The starting design is an antibody Fv set against a DUF7768 domain-containing protein, with its heavy chain mainly on loops and its light chain on helices. All structures and binding effects described here are predicted from modelled interfaces, and none is measured.

Target sequence: MGIDKFNHEGYSDLTTYEALTNIHREEMAADKKAAYLPLVYVCSPYAGDIETNVKNAKRYSRFAVDENAIPVTPHLLYPQFMDDGNASEREMAMHFNYVLLGKCTEVWVFGGVISRGMAREISVAKKRRMKIRWFTQDLKEVGEYD

Starting design: VH: QVQLQESGPGLVKPSETLSLTCTVSGFTSKSYIDHWVRQAPGKGLEWLGVISSNGEIEYNTPFTSRLTISVDTSKNQFSLKLSSVTAADTAVYYCARANVKGNYHWGQGTLVTVSS VL: EIVLTQSPDFQSVTPKEKVTITCRASHSVYYSLHWYQQKPDQSPKLLIKHADELQSGIPSRFSGSGSGTDFTLTINSLEAEDAATYYCQQEESVPLTFGQGTKLEIK

Computed backbone of the complex, before any changes:
Amino acid sequence: MGIDKFNHEGYSDLTTYEALTNIHREEMAADKKAAYLPLVYVCSPYAGDIETNVKNAKRYSRFAVDENAIPVTPHLLYPQFMDDGNASEREMAMHFNYVLLGKCTEVWVFGGVISRGMAREISVAKKRRMKIRWFTQDLKEVGEYD
Amino acid sequence: QVQLQESGPGLVKPSETLSLTCTVSGFTSKSYIDHWVRQAPGKGLEWLGVISSNGEIEYNTPFTSRLTISVDTSKNQFSLKLSSVTAADTAVYYCARANVKGNYHWGQGTLVTVSS
Amino acid sequence: EIVLTQSPDFQSVTPKEKVTITCRASHSVYYSLHWYQQKPDQSPKLLIKHADELQSGIPSRFSGSGSGTDFTLTINSLEAEDAATYYCQQEESVPLTFGQGTKLEIK
């Protein structure tokens, strides 16, 4: 609040203060609305050809940014400091993915082919009635894969 | 209509390799997961392993040294080889294919007996 | 490895009664729990996928519920043709595992 609540003559004239405070509050609310970007879970392959799948996941995440969304792409993050080869750590990372998925408003599925890991994430998204959008590897939006 | 059919010898001698092929017809999706499951007489179901259409393979832990699962996409077939068999490997063997929506299609099963 | 424990192992049931079979997982499988029916000398038949999704062609008297570690298969009005062994199966974690089975008989 950059508004003093006192006026020149009356210490108790709060009407101007209240009006300006209300205007400021409304501007802050409008700014928050205008800044809202949906949090989207990027669902794409990781296992198998990891190098190619990571490259694609980066491209899919950049696409989400370009489409005014906040991408959540856990398979670009957790493998950097968690061991895929350890069954306990894989299970922990999958739990983290489900938690993050539940914080997103939408799931964006990429690549045209669904891995076992993706199938599980899509199933959870459907149970949570999340909006699911489907994209080819070339970033063209399509209906749910066959 | 999707159909799966197991084929291979019904009798295998101990220490030899059990070899089965599953032929899939009526399936058009390029994304799928292929499973081998077995059931010893009077026992429950035991998952052996999986091969996905993207080439990923996973085996149940007791079988990692003896089991090979492969796919021939040009023939729409997938196969199982289990080496060094014993009487404990006598079972009905099932193949199954799951689509990405989780719909499973099962073969009718084939009994493989391991006996001298 | 995720162990699935079904209850009961065996149940003898009068037609038209409600039957409840439970499956408990040793670790959370979220919604990745499936139910199968197997009749003698037949392959397993998928009834319910992902805890509660009834498969096409399966009678509406079958239903599933649950998430995480506790799951239930319900047959609301048992018919004679429902005599079979029922298995739960998890697909969350490798190795994929089945419950030990529940055999239903008609009284």

Binder residues carry H: or L: for the heavy or light chain, target residues have no prefix, and numbering runs sequentially along each chain. H:Ser29 and H:Ser31 hydrogen-bond to the backbones of Asp146 and Ile114, respectively. H:Ile33 rests against Arg116, H:Glu56 against Ala47 and H:Val100 against Ile114. L:Tyr30 and L:Glu92 meet Tyr98, while L:Tyr31, L:His50, L:Asp52 and L:Glu53 gather around Lys127.

The first mutant, H:Ser52 to Glu in CDR-H2, is a keeper, predicted to bind the target better. Serine scarcely reaches Arg116. The longer glutamate lies against it, hydrogen-bonds to its backbone and forms a salt bridge, so reach and complementary charge probably both contribute. This mutant becomes the current lead.

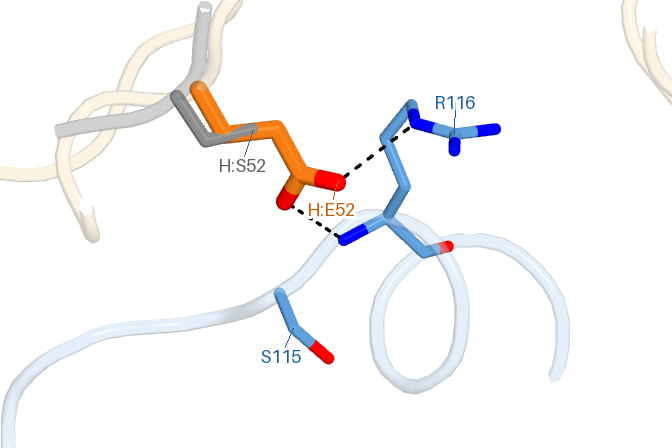
H:Ser52 to Glu beside Ser115 and Arg116, with the old side chain gray, the new one orange and target residues blue. In every panel, a dashed line is a polar contact in that particular model; some don't hold up in repeat predictions, and the text doesn't count them.

With L:Glu92 to Met installed in CDR-L3, the Fv is expected to be a superior binder. Glutamate touches Tyr98 and hydrogen-bonds to it. Methionine gives up that bond but contacts both Met94 and Tyr98, and its backbone hydrogen-bonds to Arg120. Elsewhere, L:Glu53 settles against Lys127. An uncharged side chain may better suit this largely nonpolar patch of helix. The substitution joins the current lead.

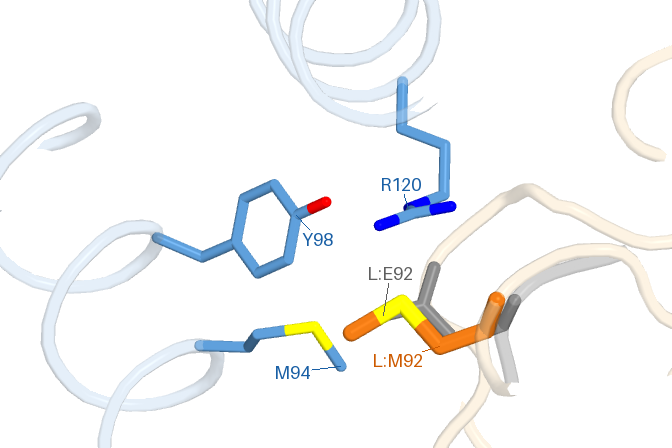
L:Glu92 to Met, shown with Met94, Tyr98 and Arg120.

With H:Val100 to Ser in CDR-H3, predicted binding holds steady. Both side chains touch Ile114, which suggests that this loop contact does not need valine's branched, nonpolar surface. The current lead keeps valine.

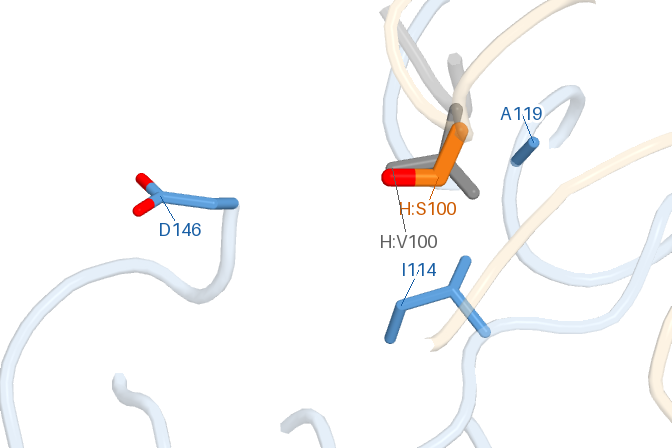
H:Val100 to Ser among Ile114, Ala119 and Asp146.

For H:Ser29 to His together with H:Ser31 to Leu, the computed verdict is strongly detrimental. In the current lead, these CDR-H1 serines nestle against Asp146 and Ile114 and hydrogen-bond to their backbones. The mutant cannot be placed reliably on the target, so its contacts are unknown. Larger side chains may not fit so near the target's main chain, but neither substitution can be blamed alone. Both are discarded.

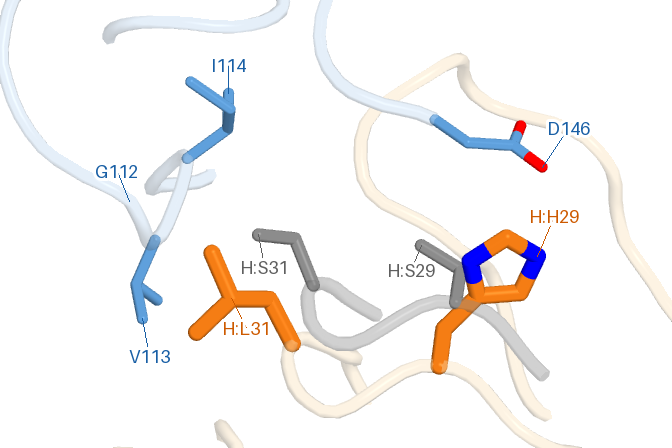
H:Ser29 to His and H:Ser31 to Leu, laid onto the current lead's pose near Gly112, Val113, Ile114 and Asp146.

For binding to the target, H:Glu56 to Phe in CDR-H2 is predicted to be highly detrimental. Glutamate lies along Ala47 and Gly48 and hydrogen-bonds to the Gly48 backbone. Phenylalanine, whose ring cannot make that bond, leaves the loop and only grazes Arg116. H:Lys101 also loses its salt bridge with Glu144. New contacts, including a salt bridge from H:Glu58 to Arg90, apparently fail to compensate, and glutamate stays.

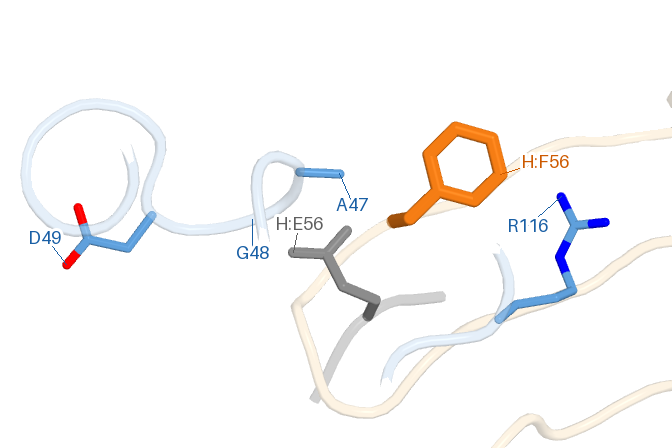
H:Glu56 to Phe, shown with Ala47, Gly48, Asp49 and Arg116.

The modelled interaction between the target and the H:Ile33 to Val mutant suffers greatly. Although only one carbon smaller, valine leaves the Fv in a shifted pose. This CDR-H1 position still touches Arg116, but H:Lys101 loses its salt bridge with Glu144 and L:Met92 parts from Met94. The side chain here may therefore help set how the whole binder sits. Valine is not adopted.

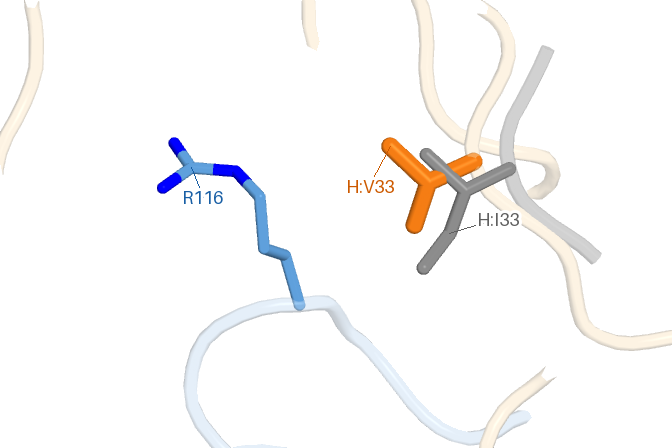
H:Ile33 to Val next to Arg116.

The L:His50 to Trp mutant is one to drop, with weaker predicted binding. Tryptophan preserves this CDR-L2 position's contact with Ser123 and its backbone hydrogen bond to Lys127, and it also reaches Ala119. In the heavy chain, H:Ser31 gains contacts with Gly112 and Val113, while H:Ser29 loses its packing against Asp146. These changes do not readily explain the decline.

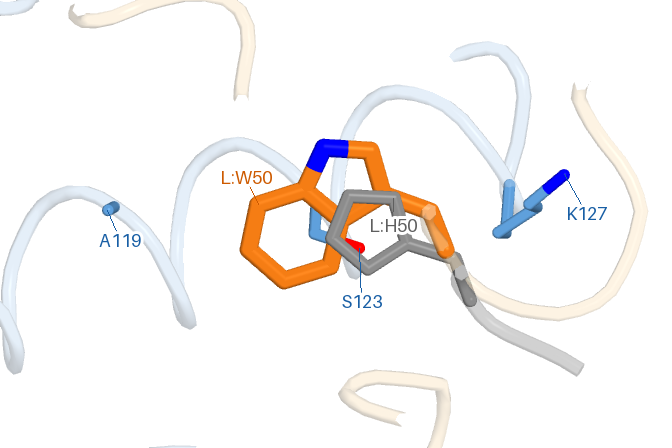
L:His50 to Trp alongside Ala119, Ser123 and Lys127.

With H:Ile33 to Gln and L:Glu91 to Met installed, the Fv is expected to be an inferior binder. Locally little changes: H:Gln33 still meets Arg116, and L:Met91 in CDR-L3 keeps the hydrogen bond from its backbone to Arg120. Farther away, H:Lys101 loses both its packing and its salt bridge with Glu144. That loss may account for the result, though it cannot be assigned to either substitution. Neither is carried forward.

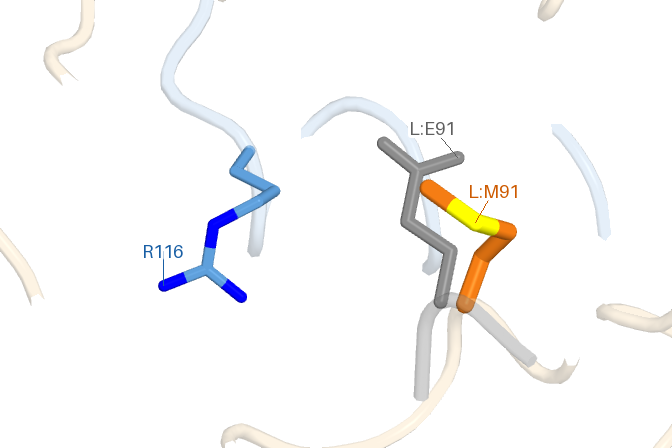
L:Glu91 to Met, shown with Arg116.

With L:Tyr30 to Ser in CDR-L1, predicted binding weakens. Tyrosine serves two helical residues at once, hydrogen-bonding to His95 and leaning on Tyr98. Serine also has a hydroxyl but seems too short for either job, and merely brushes Val124. H:Ser29 loses its packing against Asp146 as well. The current lead retains tyrosine.

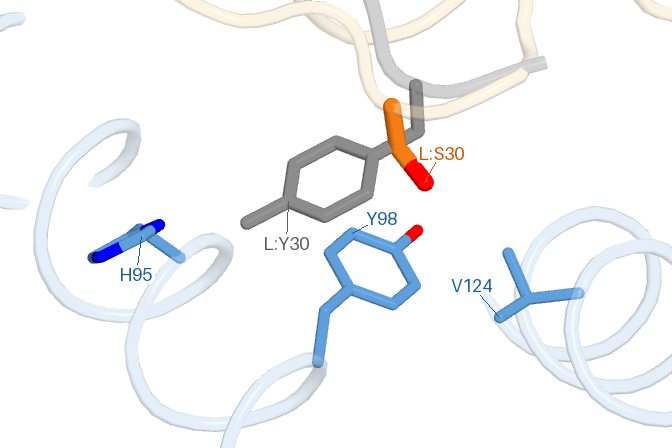
L:Tyr30 to Ser near His95, Tyr98 and Val124.

For H:Glu56 to Tyr combined with L:Met92 to Gln, the computed verdict is detrimental. Tyrosine keeps the contact with Ala47 but loses Gly48 and its backbone hydrogen bond. Glutamine touches and hydrogen-bonds to Tyr98 without methionine's contacts to Met94 and Arg120, while neighboring L:Glu91 gains contacts with Arg116. This mutant alone cannot separate the two effects, and the current lead is unchanged.

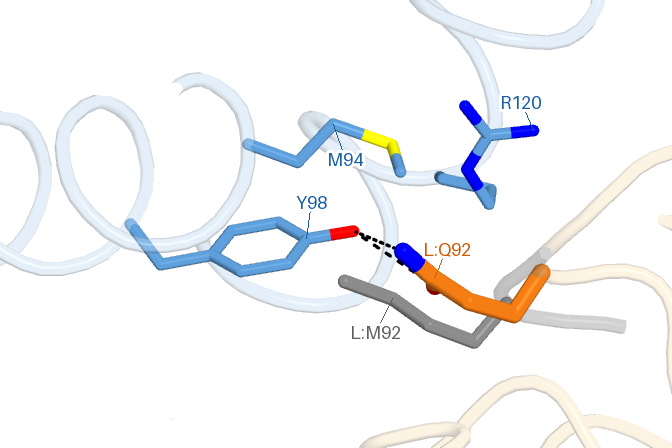
L:Met92 to Gln beside Met94, Tyr98 and Arg120.

For binding to the target, H:Glu56 to Tyr on its own is predicted to be highly detrimental. Tyrosine again holds Ala47 without Gly48. The pose shifts, and packing is lost between H:Ser29 and Asp146, H:Ser31 and Ile114, and H:Lys101 and Glu144. Both aromatic replacements thus fare poorly, suggesting that glutamate's bond to the loop backbone helps anchor the heavy chain. Glutamate is retained.

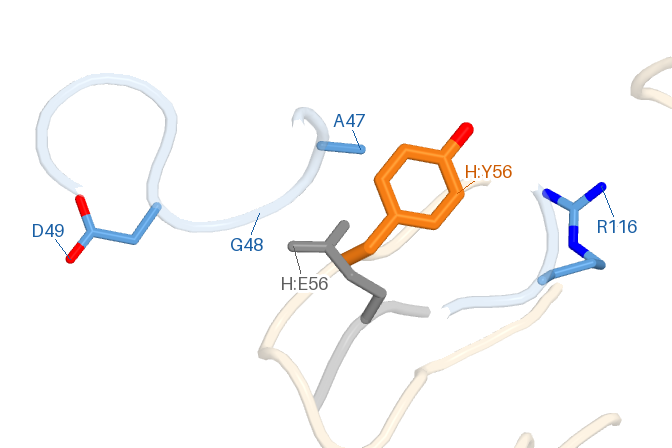
H:Glu56 to Tyr, shown with Ala47, Gly48, Asp49 and Arg116.

When H:Ile33 to His is paired with H:Val100 to Ser, the modelled interaction with the target benefits. Histidine rests on Arg116 and serine on Ile114, just as their predecessors do, while H:Ser29 and L:Glu53 lose some packing. The contacts therefore leave the gain unexplained. Since H:Ser100 alone is neutral, histidine is a plausible source, perhaps because its flat ring suits arginine, but the pair may act together. Both substitutions enter the current lead.

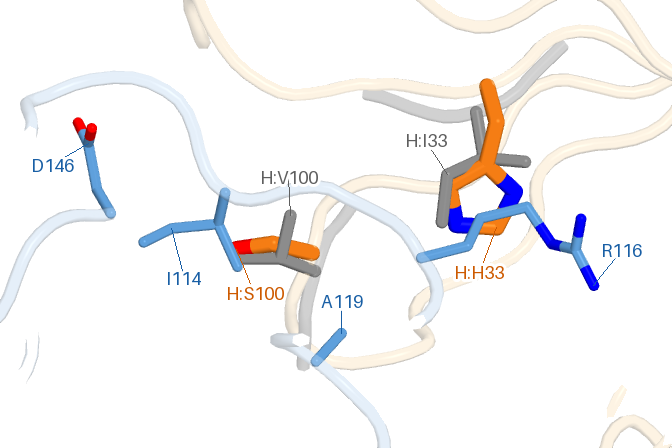
H:Ile33 to His and H:Val100 to Ser among Ile114, Arg116, Ala119 and Asp146.

The H:Glu52 to Ser mutant, which restores the starting residue, is predicted to bind worse and is dropped. The salt bridge and backbone hydrogen bond with Arg116 disappear, leaving only a glancing touch, and H:Glu56 loses its hold on Gly48. Added packing of H:His33 against Ser115 and L:Glu53 against Lys127 does not appear to make up the difference. Glutamate is thus favored over serine in two backgrounds.

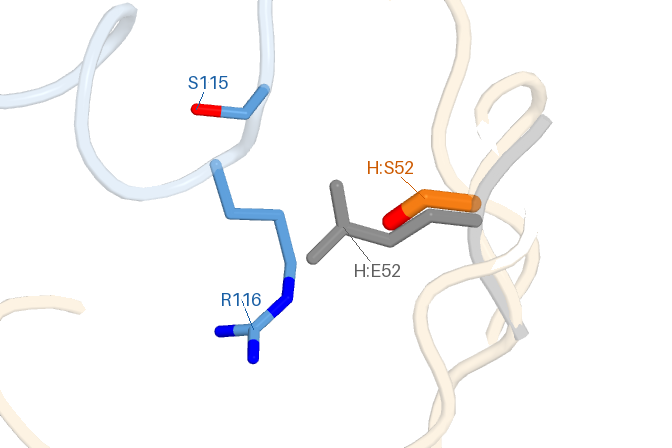
H:Glu52 to Ser beside Ser115 and Arg116.

With L:Met92 to Gln installed alone, the Fv is expected to be an equivalent binder. In the current lead, methionine touches Tyr98 and bonds through its backbone to Arg120, but no longer contacts Met94. Glutamine keeps the Tyr98 contact and trades the Arg120 bond for one to Tyr98. Because the less favorable starting glutamate makes the same contacts as glutamine, losing the negative charge may matter more here than gaining a nonpolar side chain. Methionine stays.

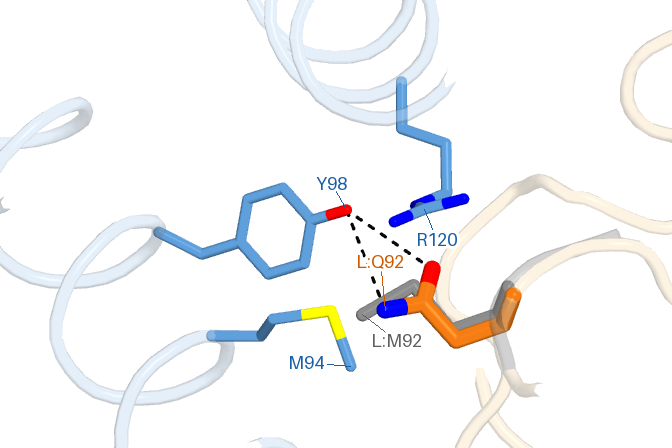
L:Met92 to Gln, shown with Met94, Tyr98 and Arg120.

With H:Ser29 to Tyr, predicted binding holds steady. Tyrosine exchanges serine's hydrogen bond to the Asp146 backbone for packing against the same residue, and H:Lys30 gains a contact with Val113. The position can evidently accommodate a large ring, which hints, without proving it, that H:Leu31 is the greater problem in the double mutant of the two serines. The current lead keeps serine.

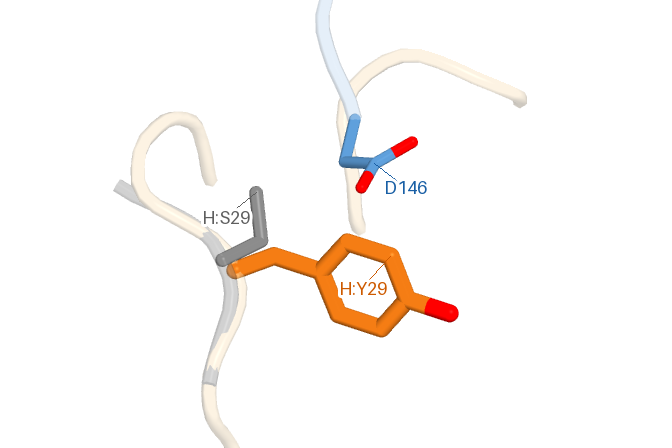
H:Ser29 to Tyr next to Asp146.

The best design of the series carries H:Ile33 to His, H:Ser52 to Glu, H:Val100 to Ser and L:Glu92 to Met. It is predicted to bind far better than the starting design, and its interface is modelled with confidence.

Final design: VH: QVQLQESGPGLVKPSETLSLTCTVSGFTSKSYHDHWVRQAPGKGLEWLGVIESNGEIEYNTPFTSRLTISVDTSKNQFSLKLSSVTAADTAVYYCARANSKGNYHWGQGTLVTVSS VL: EIVLTQSPDFQSVTPKEKVTITCRASHSVYYSLHWYQQKPDQSPKLLIKHADELQSGIPSRFSGSGSGTDFTLTINSLEAEDAATYYCQQEMSVPLTFGQGTKLEIK

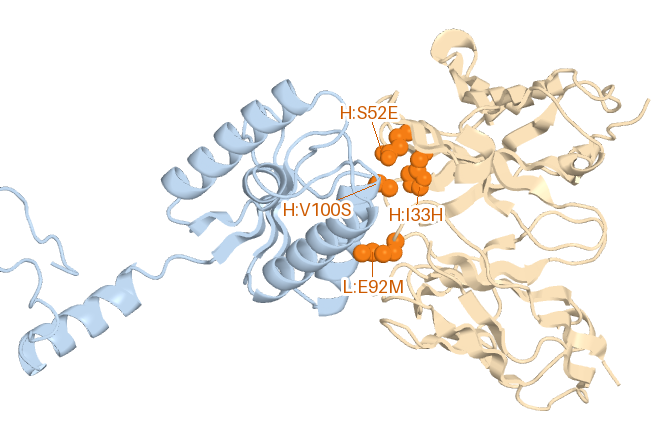
The whole final complex, with the target pale blue, the binder pale orange and the side chains that differ from the start as orange spheres.

Against this target, the predictions favor a heavy chain that surrounds Arg116 and holds the nearby loops. H:Glu52 supplies the complementary charge, with H:His33 packed alongside in a design that also carries H:Ser100. H:Glu56 bonds to the Gly48 backbone, the small H:Ser31 bonds to the Ile114 backbone, and H:Lys101 pairs with Glu144. On the helices, the predictions favor L:Tyr30 spanning His95 and Tyr98, an uncharged methionine or glutamine at L:92, and histidine over tryptophan at L:50. L:Asp52 and L:Glu53 form salt bridges with Lys127, though no mutant tests them.

There is latitude for serine or tyrosine at H:29 and for valine or serine at H:100. The predictions argue against aromatic residues at H:56, valine at H:33, serine at H:52 or L:30, and the pairing of H:His29 with H:Leu31. Several of these disturb contacts well away from the substitution, so each change is best judged by how the whole modelled interface responds.